Target, serine/threonine-protein phosphatase 1 from Chlorobiaceae: MTTDNPPIQAQQRIIAIGDIHGCPHTLDALLRKISPQQEDLLVFLGDYIDRGPSTRETIDRLIELRDTMQCCFIMGNHEQMLIDSLERADPSVWLDNGGTATLASYNLEDPSQIPARHLDFIRSCSYFHETPEFIFVHGGLDPEMTVRDNLAFLQPQAYCWMRRHLEPQFLQQSSKRWEKTVVCAHTPTEEVILHERLISIDTGCVYTNRIGLGKLTAVVLPERHILQEKNLDIESA

Starting binder, a 115-residue nanobody (VHH): QLQLVESGGGLVQAGGSMRLSCAASRNFLVIPEGWHRQAPGKQRELVAKISDDDAYYADSVKGRFTISRDNTKNTVYLQMNSLKVEDTAVYYCAAFDIRTGEDYWGQGTQVTVSS

Predicted starting complex, target first:
Amino acid sequence: MTTDNPPIQAQQRIIAIGDIHGCPHTLDALLRKISPQQEDLLVFLGDYIDRGPSTRETIDRLIELRDTMQCCFIMGNHEQMLIDSLERADPSVWLDNGGTATLASYNLEDPSQIPARHLDFIRSCSYFHETPEFIFVHGGLDPEMTVRDNLAFLQPQAYCWMRRHLEPQFLQQSSKRWEKTVVCAHTPTEEVILHERLISIDTGCVYTNRIGLGKLTAVVLPERHILQEKNLDIESA
Amino acid sequence: QLQLVESGGGLVQAGGSMRLSCAASRNFLVIPEGWHRQAPGKQRELVAKISDDDAYYADSVKGRFTISRDNTKNTVYLQMNSLKVEDTAVYYCAAFDIRTGEDYWGQGTQVTVSS
Repeated sequence: MTTDNPPIQAQQRIIAIGDIHGCPHTLDALLRKISPQQEDLLVFLGDYIDRGPSTRETIDRLIELRDTMQCCFIMGNHEQMLIDSLERADPSVWLDNGGTATLASYNLEDPSQIPARHLDFIRSCSYFHETPEFIFVHGGLDPEMTVRDNLAFLQPQAYCWMRRHLEPQFLQQSSKRWEKTVVCAHTPTEEVILHERLISIDTGCVYTNRIGLGKLTAVVLPERHILQEKNLDIESA
Repeated sequence: QLQLVESGGGLVQAGGSMRLSCAASRNFLVIPEGWHRQAPGKQRELVAKISDDDAYYADSVKGRFTISRDNTKNTVYLQMNSLKVEDTAVYYCAAFDIRTGEDYWGQGTQVTVSS
């Protein structure tokens, strides 16, 4: 077959999905728009828990997807905060960042009582996933270092929180340092960022009361096609 | 509240040496991790970072600057040798709290390299 330009059949279609924050109905609607195929890779960019009303149901849905589709689940800073709360027996940072909504969704006061199946899922998340063309992280990478140098020198927890790449001086220069495209979420913006070396798709799904936010975003790769769904979890009774 | 305290800056002749220190004001999980600088009229730039086993340097300082850490004092050092006039800047210590995502910056220490 000599008509394999472009070699789409040699590249897996990848669908990256931004911060869900306990909004499973919005996720379901977005997935219906995407209509993913069995050979697709779904990359969830972290922040499945906290803030929104339905963390328990969200984790159940993600586990079902893991079991039926090809999936990669990236560690968000909210998943990391929950893990840290359990290991340090100090939930204060997590609770200040929306952990109370997670507890409420389980009807719990003690995060150690979250079902083991859900805690195991959360602990199994990866800090990054890499393909030849893309690297997927929750927050981002340091824009003054190559992708390889980030992975060699930074503690992986830093990828969950990184925002330095969004400073004005780095958006264009991050393209110069990074040898592949960083796909991330974490920092809500009204419009997605689609630059040569940076794709940022957190459009603030859970923030329905902020102008321009309140949407869950997916990007289809390598085409960089954007699909969005307005929040269906918070404004529905 | 965590504070980062830089020391060691000042005036030095080109070709000279200087050592900067940065200490955290309290014993937290946050440790000083690196140095940045800002020259007059320029953007802040990374100078050096340190991890447990290795260090990263900007191209402009490789071979002249050495970053090191004393974990018992929660202190990071920057040894600056063969200083050039273009190294003149305010040098900032930076730290990153992997528990909260907070960036911490010192107030900066002036380094002035005279010809």

The site centred on the loops and helices between target D142 and Q169. It offered acidic groups at D142 and E144, nonpolar surfaces at M145, F153, A158 and W161, and a positive charge at R164. The binder's CDR2 lay against M145 and F153, its CDR3 met the stretch from Q157 to R164, and its framework reached E144, E167 and Q169.

All structures were generated by a model, and all effects on binding were predicted from them rather than measured. Residues are numbered sequentially along each chain, not by an antibody scheme. Each mutant was compared with its parent, the best design at that point.

## Mutant 1: D103L

For D103L, the call was far worse predicted binding. In the parent, D103 of CDR3 formed a salt bridge with target R164, whereas the leucine mutant could not be placed reliably on the target. A nonpolar side chain probably suited this charged neighbourhood poorly. The starting design remained the parent.

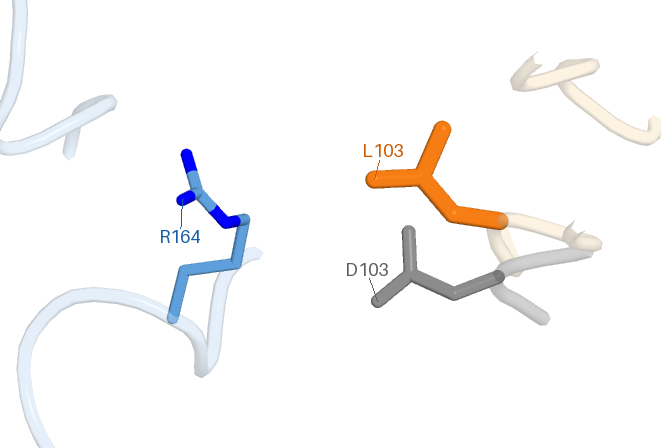
D103L beside target R164, with the old side chain in gray, the new one in orange and the target in blue. Dashes in these pictures mark polar contacts in a single prediction; a bond that most other predictions lack is treated as absent in the text.

## Mutant 2: Y56L

Introducing Y56L into the binder sharply decreased its predicted affinity. The CDR2 tyrosine had rested against target M145, D149 and F153, and without it no dependable binding mode emerged. Leucine is hydrophobic but lacks the broad ring and hydroxyl that may have fitted tyrosine to this patch. Y56 was kept.

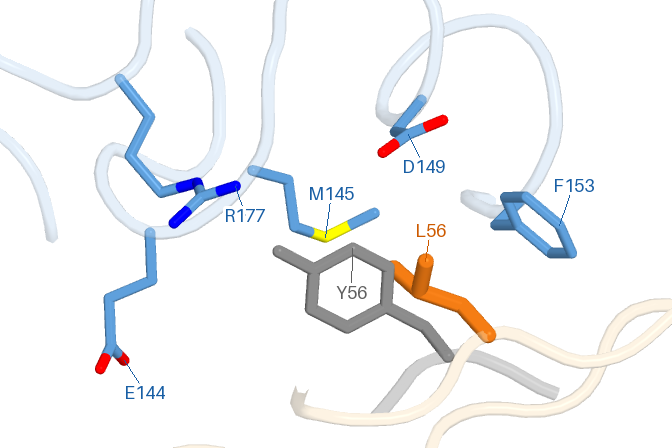
Y56L among target E144, M145, D149, F153 and R177.

## Mutant 3: G101F

According to the prediction, the G101F variant bound far worse than the parent. G101 in CDR3 had only grazed target W161, and the mutant's position on the target was uncertain. There may have been no room for a ring, or the loop may have needed a backbone shape that glycine adopts more easily. Glycine stayed.

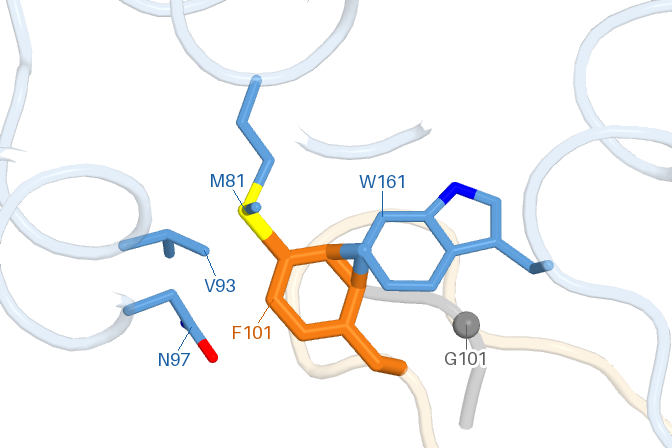
G101F with target M81, V93, N97 and W161.

## Mutant 4: I98Q and G101Y

The model output for I98Q with G101Y was severely impaired binding. Binder I98, in CDR3, had contacted target Q157 and made a backbone hydrogen bond to W161, which G101 also brushed. The double mutant gave no trustworthy complex and was dropped. Another ring at 101 could have been enough to explain the loss, but the substitutions were not separated.

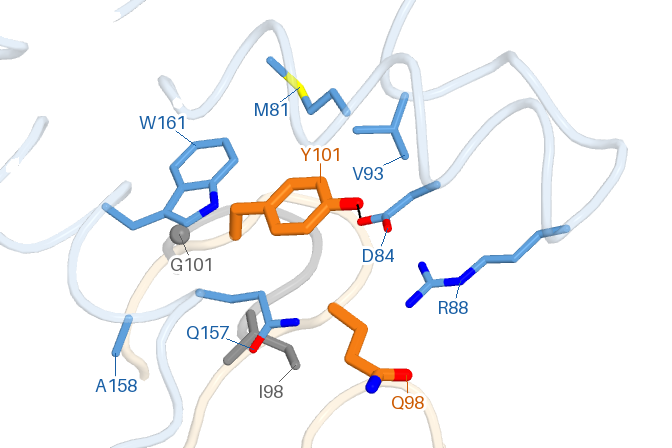
I98Q and G101Y with target residues including V93, Q157, A158 and W161.

## Mutant 5: L29D and D53R

When L29D and D53R were introduced into the parent, predicted binding improved. Position 29 in CDR1 had no consistent target contact before or after. D53 in CDR2 had none either, but arginine just reached target L151, A152 and L154, and neighbouring binder D52 gained a hydrogen bond to target Q155. The new contacts pointed toward CDR2, although neither substitution was tested alone. Both were carried forward.

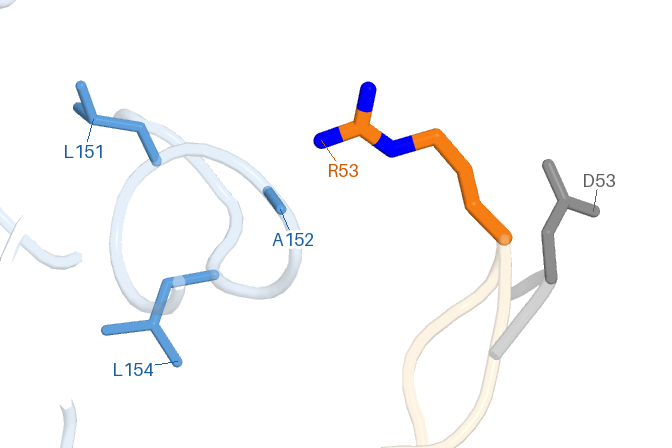
D53R near target L151, A152 and L154.

## Mutant 6: R99M and G101V

R99M with G101V drew a prediction of far worse binding. In the parent's CDR3, R99 lay against target R88 despite their like charges, and G101 skimmed target W161. Methionine would have removed that repulsion, yet the mutant found no reliable placement. Branched valine at 101 was a plausible cause, though the pair could not establish it. Neither substitution was kept.

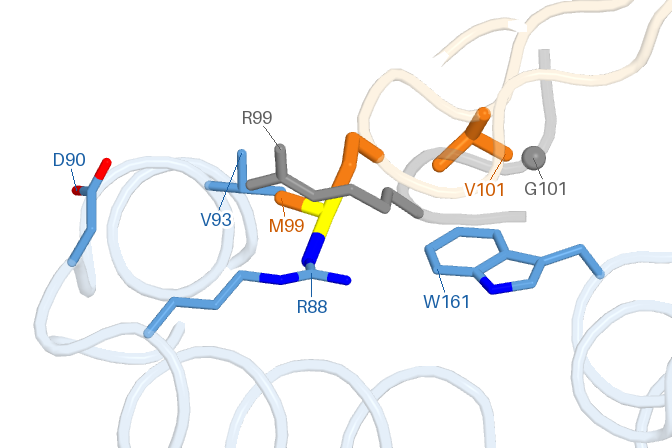
R99M and G101V with target R88, D90, V93 and W161.

## Mutant 7: D54G

Introducing D54G increased the binder's predicted affinity. The CDR2 aspartate had pressed against target F153, which glycine touched only lightly. Binder R53 gained a hydrogen bond to the backbone of target L151, while binder D52 lost its bond to target Q155. Removing a charge from an aromatic surface may have helped, as may letting the loop settle differently. This mutant became the parent.

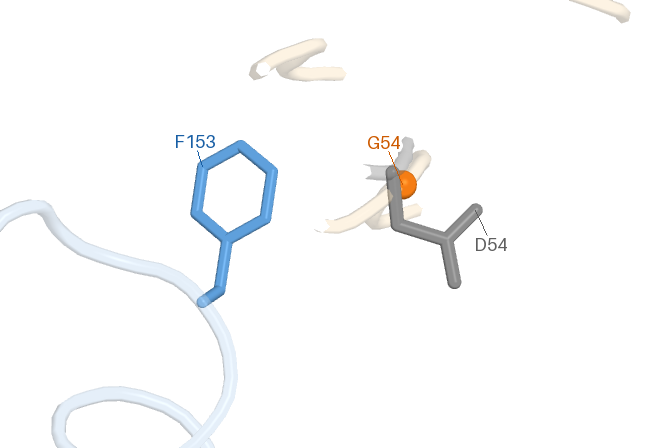
D54G beside target F153.

## Mutant 8: D103E

The D103E variant was predicted to bind better than the parent. The contacts did not explain the gain, since aspartate's salt bridge with target R164 gave way to a marginal contact. Taken with D103L, the result suggested that a negative or polar group at this CDR3 position mattered more than that particular bridge. E103 was carried forward.

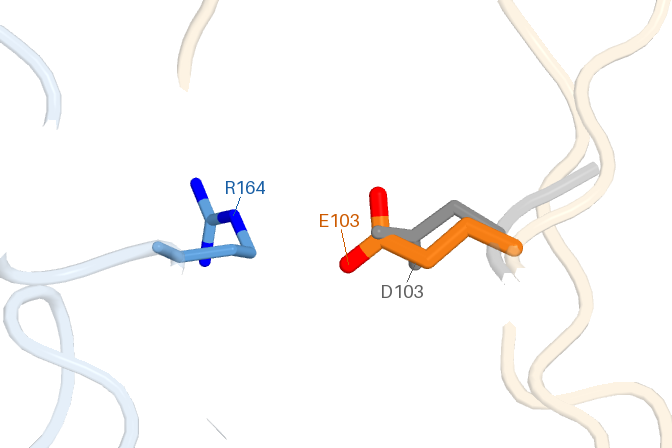
D103E beside target R164.

## Mutant 9: D52Y

For D52Y, the model returned essentially unaltered binding. D52 in CDR2 now only brushed target Q155, and tyrosine lay more fully against it. A ring against this polar loop residue apparently offered little net benefit, so D52 stayed.

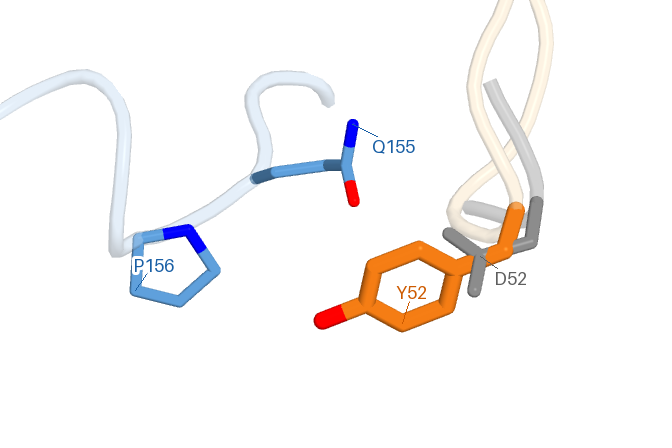
D52Y with target Q155 and P156.

## Mutant 10: R99I

When R99I was introduced into the parent, predicted binding was left essentially unchanged. This CDR3 position exchanged its like-charge contact with target R88 for packing against target D84. The repulsion may have been mild, or its relief offset by placing a nonpolar group beside an acid. R99 was retained.

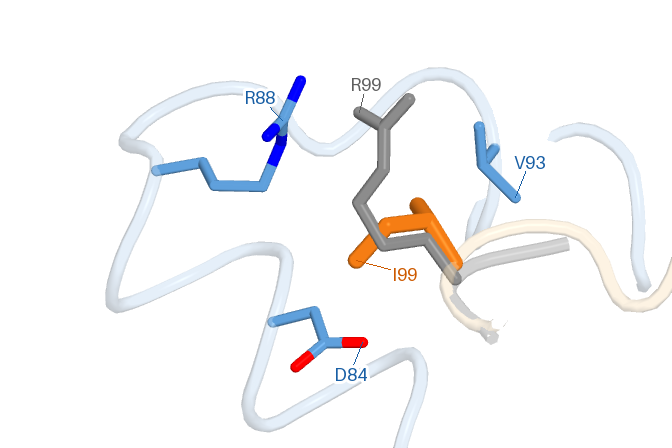
R99I with target D84, R88 and V93.

## Mutant 11: G101S

The computed call on G101S was far worse binding. Serine kept glycine's light contact with target W161 and also grazed R163, while binder R53 picked up target Q155. However, binder I98 lost its backbone hydrogen bond to W161, and binder F96 and L46 lost their packing against target A158 and M145, respectively. Even a small side chain seemed to unseat CDR3, and the mutant was set aside.

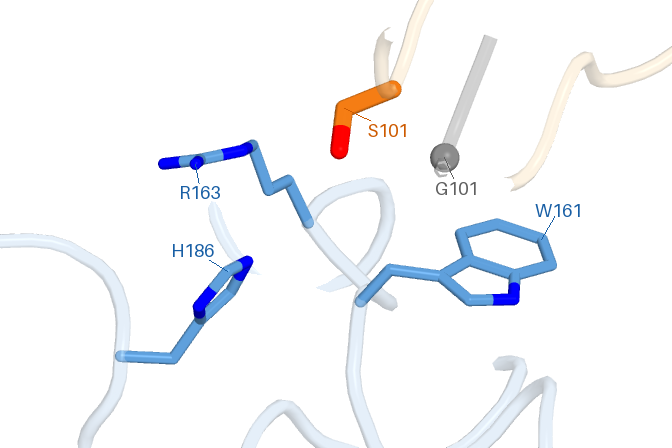
G101S with target W161, R163 and H186.

## Mutant 12: I98H

Introducing I98H left the binder's predicted affinity about the same. Like isoleucine, histidine sat against target Q157 and A158 and kept the backbone hydrogen bond to W161. A main-chain bond can survive a change of side chain, which may explain the tolerance at this CDR3 position. The parent kept I98.

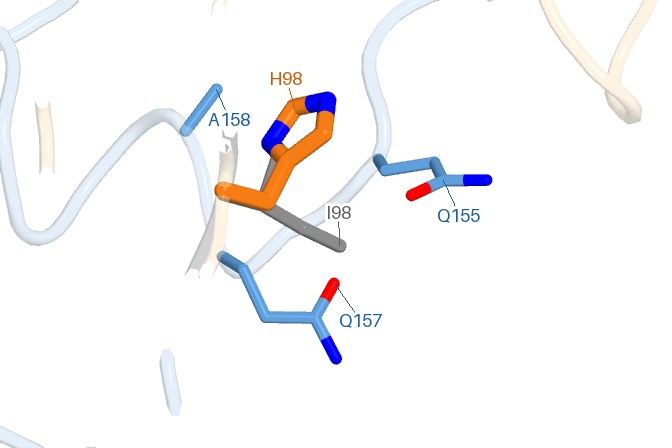
I98H with target Q155, Q157 and A158.

## Mutant 13: G101T

According to the prediction, G101T bound far worse than the parent. Threonine made fuller contact with target W161 than glycine had, but binder F96 again lost its packing with target A158, and binder I98 its backbone bond to W161. The losses shared with serine suggested that glycine allowed its CDR3 neighbours to seat properly. G101 was retained.

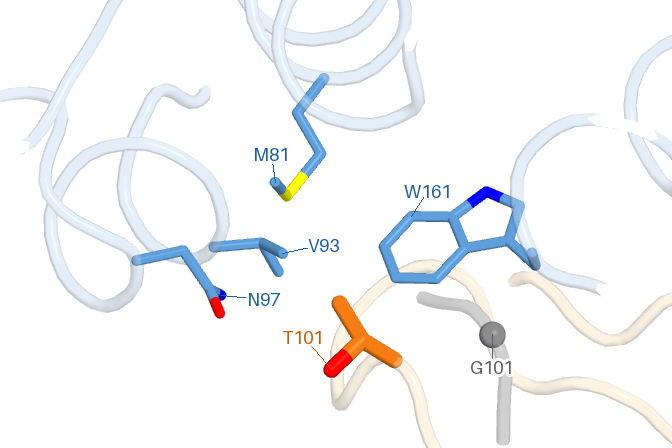
G101T with target M81, V93, N97 and W161.

## Mutant 14: R53F

Model output for R53F showed little change in binding. The CDR2 arginine had hydrogen-bonded to the backbone of target L151 and L154 and leaned on F153. Phenylalanine gave up those bonds and lay along target F153, L154, Q155 and P156. Broader packing probably made up for the lost polar contacts. R53 stayed.

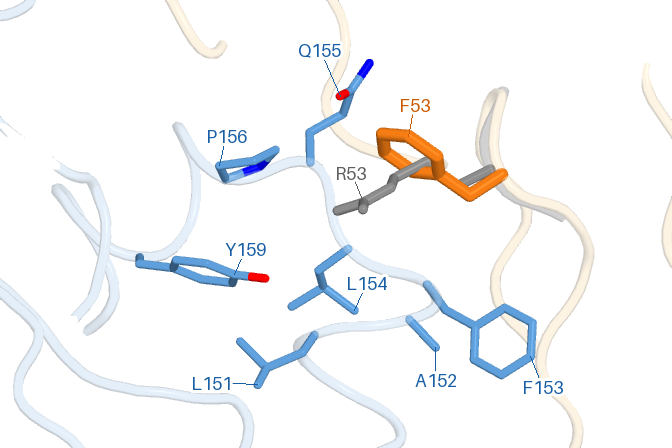
R53F with target residues including L151, F153, L154, Q155 and P156.

## Mutant 15: R99Y

With R99Y introduced into the parent, modelled binding was essentially unchanged. Tyrosine kept the CDR3 contact with target R88, removed the like charge and also reached target D84. As with isoleucine, losing the charge brought no clear gain, suggesting that the arginine pairing cost little. The substitution was not adopted.

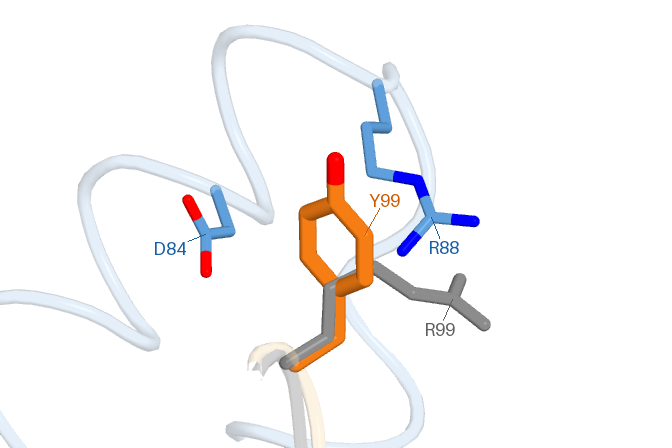
R99Y with target D84 and R88.

## Mutant 16: Y56E and F96P

For Y56E with F96P, the call was far worse predicted binding. Y56 in CDR2 had covered target M145, D149 and F153, and F96 in CDR3 had met target A158 and W161. No credible complex was obtained once both rings were gone. Glutamate may have been repelled by D149, and proline may have distorted CDR3, but their shares of the loss were unknown. The parent stood.

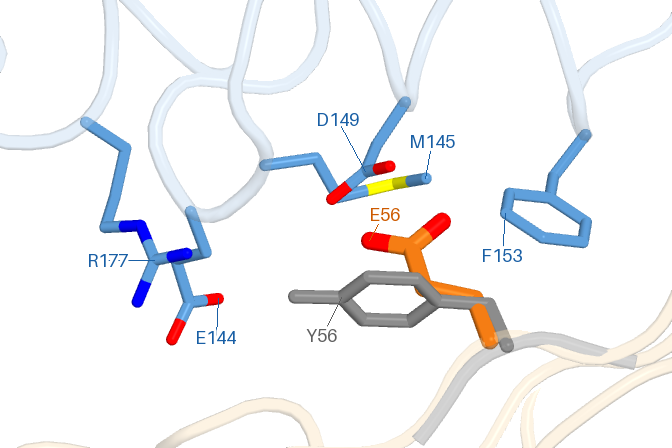
Y56E, laid onto the earlier design's pose, with target E144, M145, D149, F153 and R177.

## The resulting design

The best design overall was mutant 8, which carried L29D, D53R, D54G and D103E. It was predicted to bind far better than the start, and its interface was modelled with confidence.

Final sequence: QLQLVESGGGLVQAGGSMRLSCAASRNFDVIPEGWHRQAPGKQRELVAKISDRGAYYADSVKGRFTISRDNTKNTVYLQMNSLKVEDTAVYYCAAFDIRTGEEYWGQGTQVTVSS

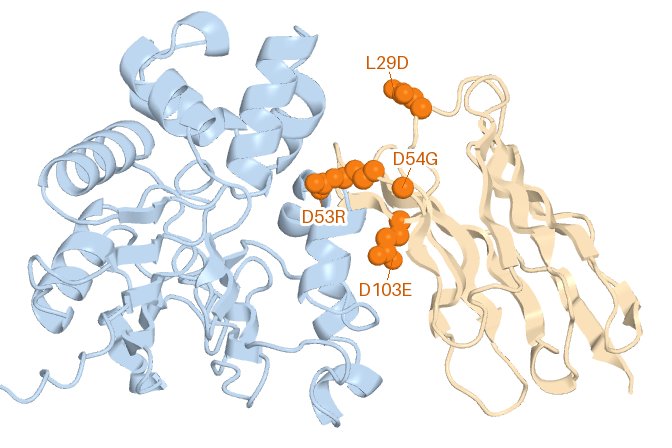
The whole final complex, with the target in pale blue, the binder in pale orange and side chains that differ from the start as orange spheres.

## What this target wants from a binder

In CDR2, the predictions favored tyrosine at 56 against target M145, D149 and F153, where leucine was a poor replacement. They preferred glycine to aspartate at 54, beside F153. Position 53 did about equally well with arginine bonding to the target backbone or phenylalanine packing along it. Arginine arrived together with D29, so its own contribution remained uncertain.

In CDR3, they favored glycine at 101, apparently to preserve the packing of binder F96 on target A158 and the backbone bond from binder 98 to target W161. At 103, near target R164, they favored an acid, with glutamate ahead of aspartate. There was latitude for histidine at 98 and isoleucine or tyrosine at 99, as for tyrosine at 52 in CDR2, though none brought a gain.

The final model also held salt bridges from binder K49 to target D142 and from binder D59 to target R177, plus a backbone hydrogen bond from binder L46 to target E144. Those positions were never varied, and F96 was never varied alone. Overall, the predictions favored keeping the aromatic contacts and avoiding leucine at 56 or 103 and, most consistently, a side chain at 101, even one as small as serine's.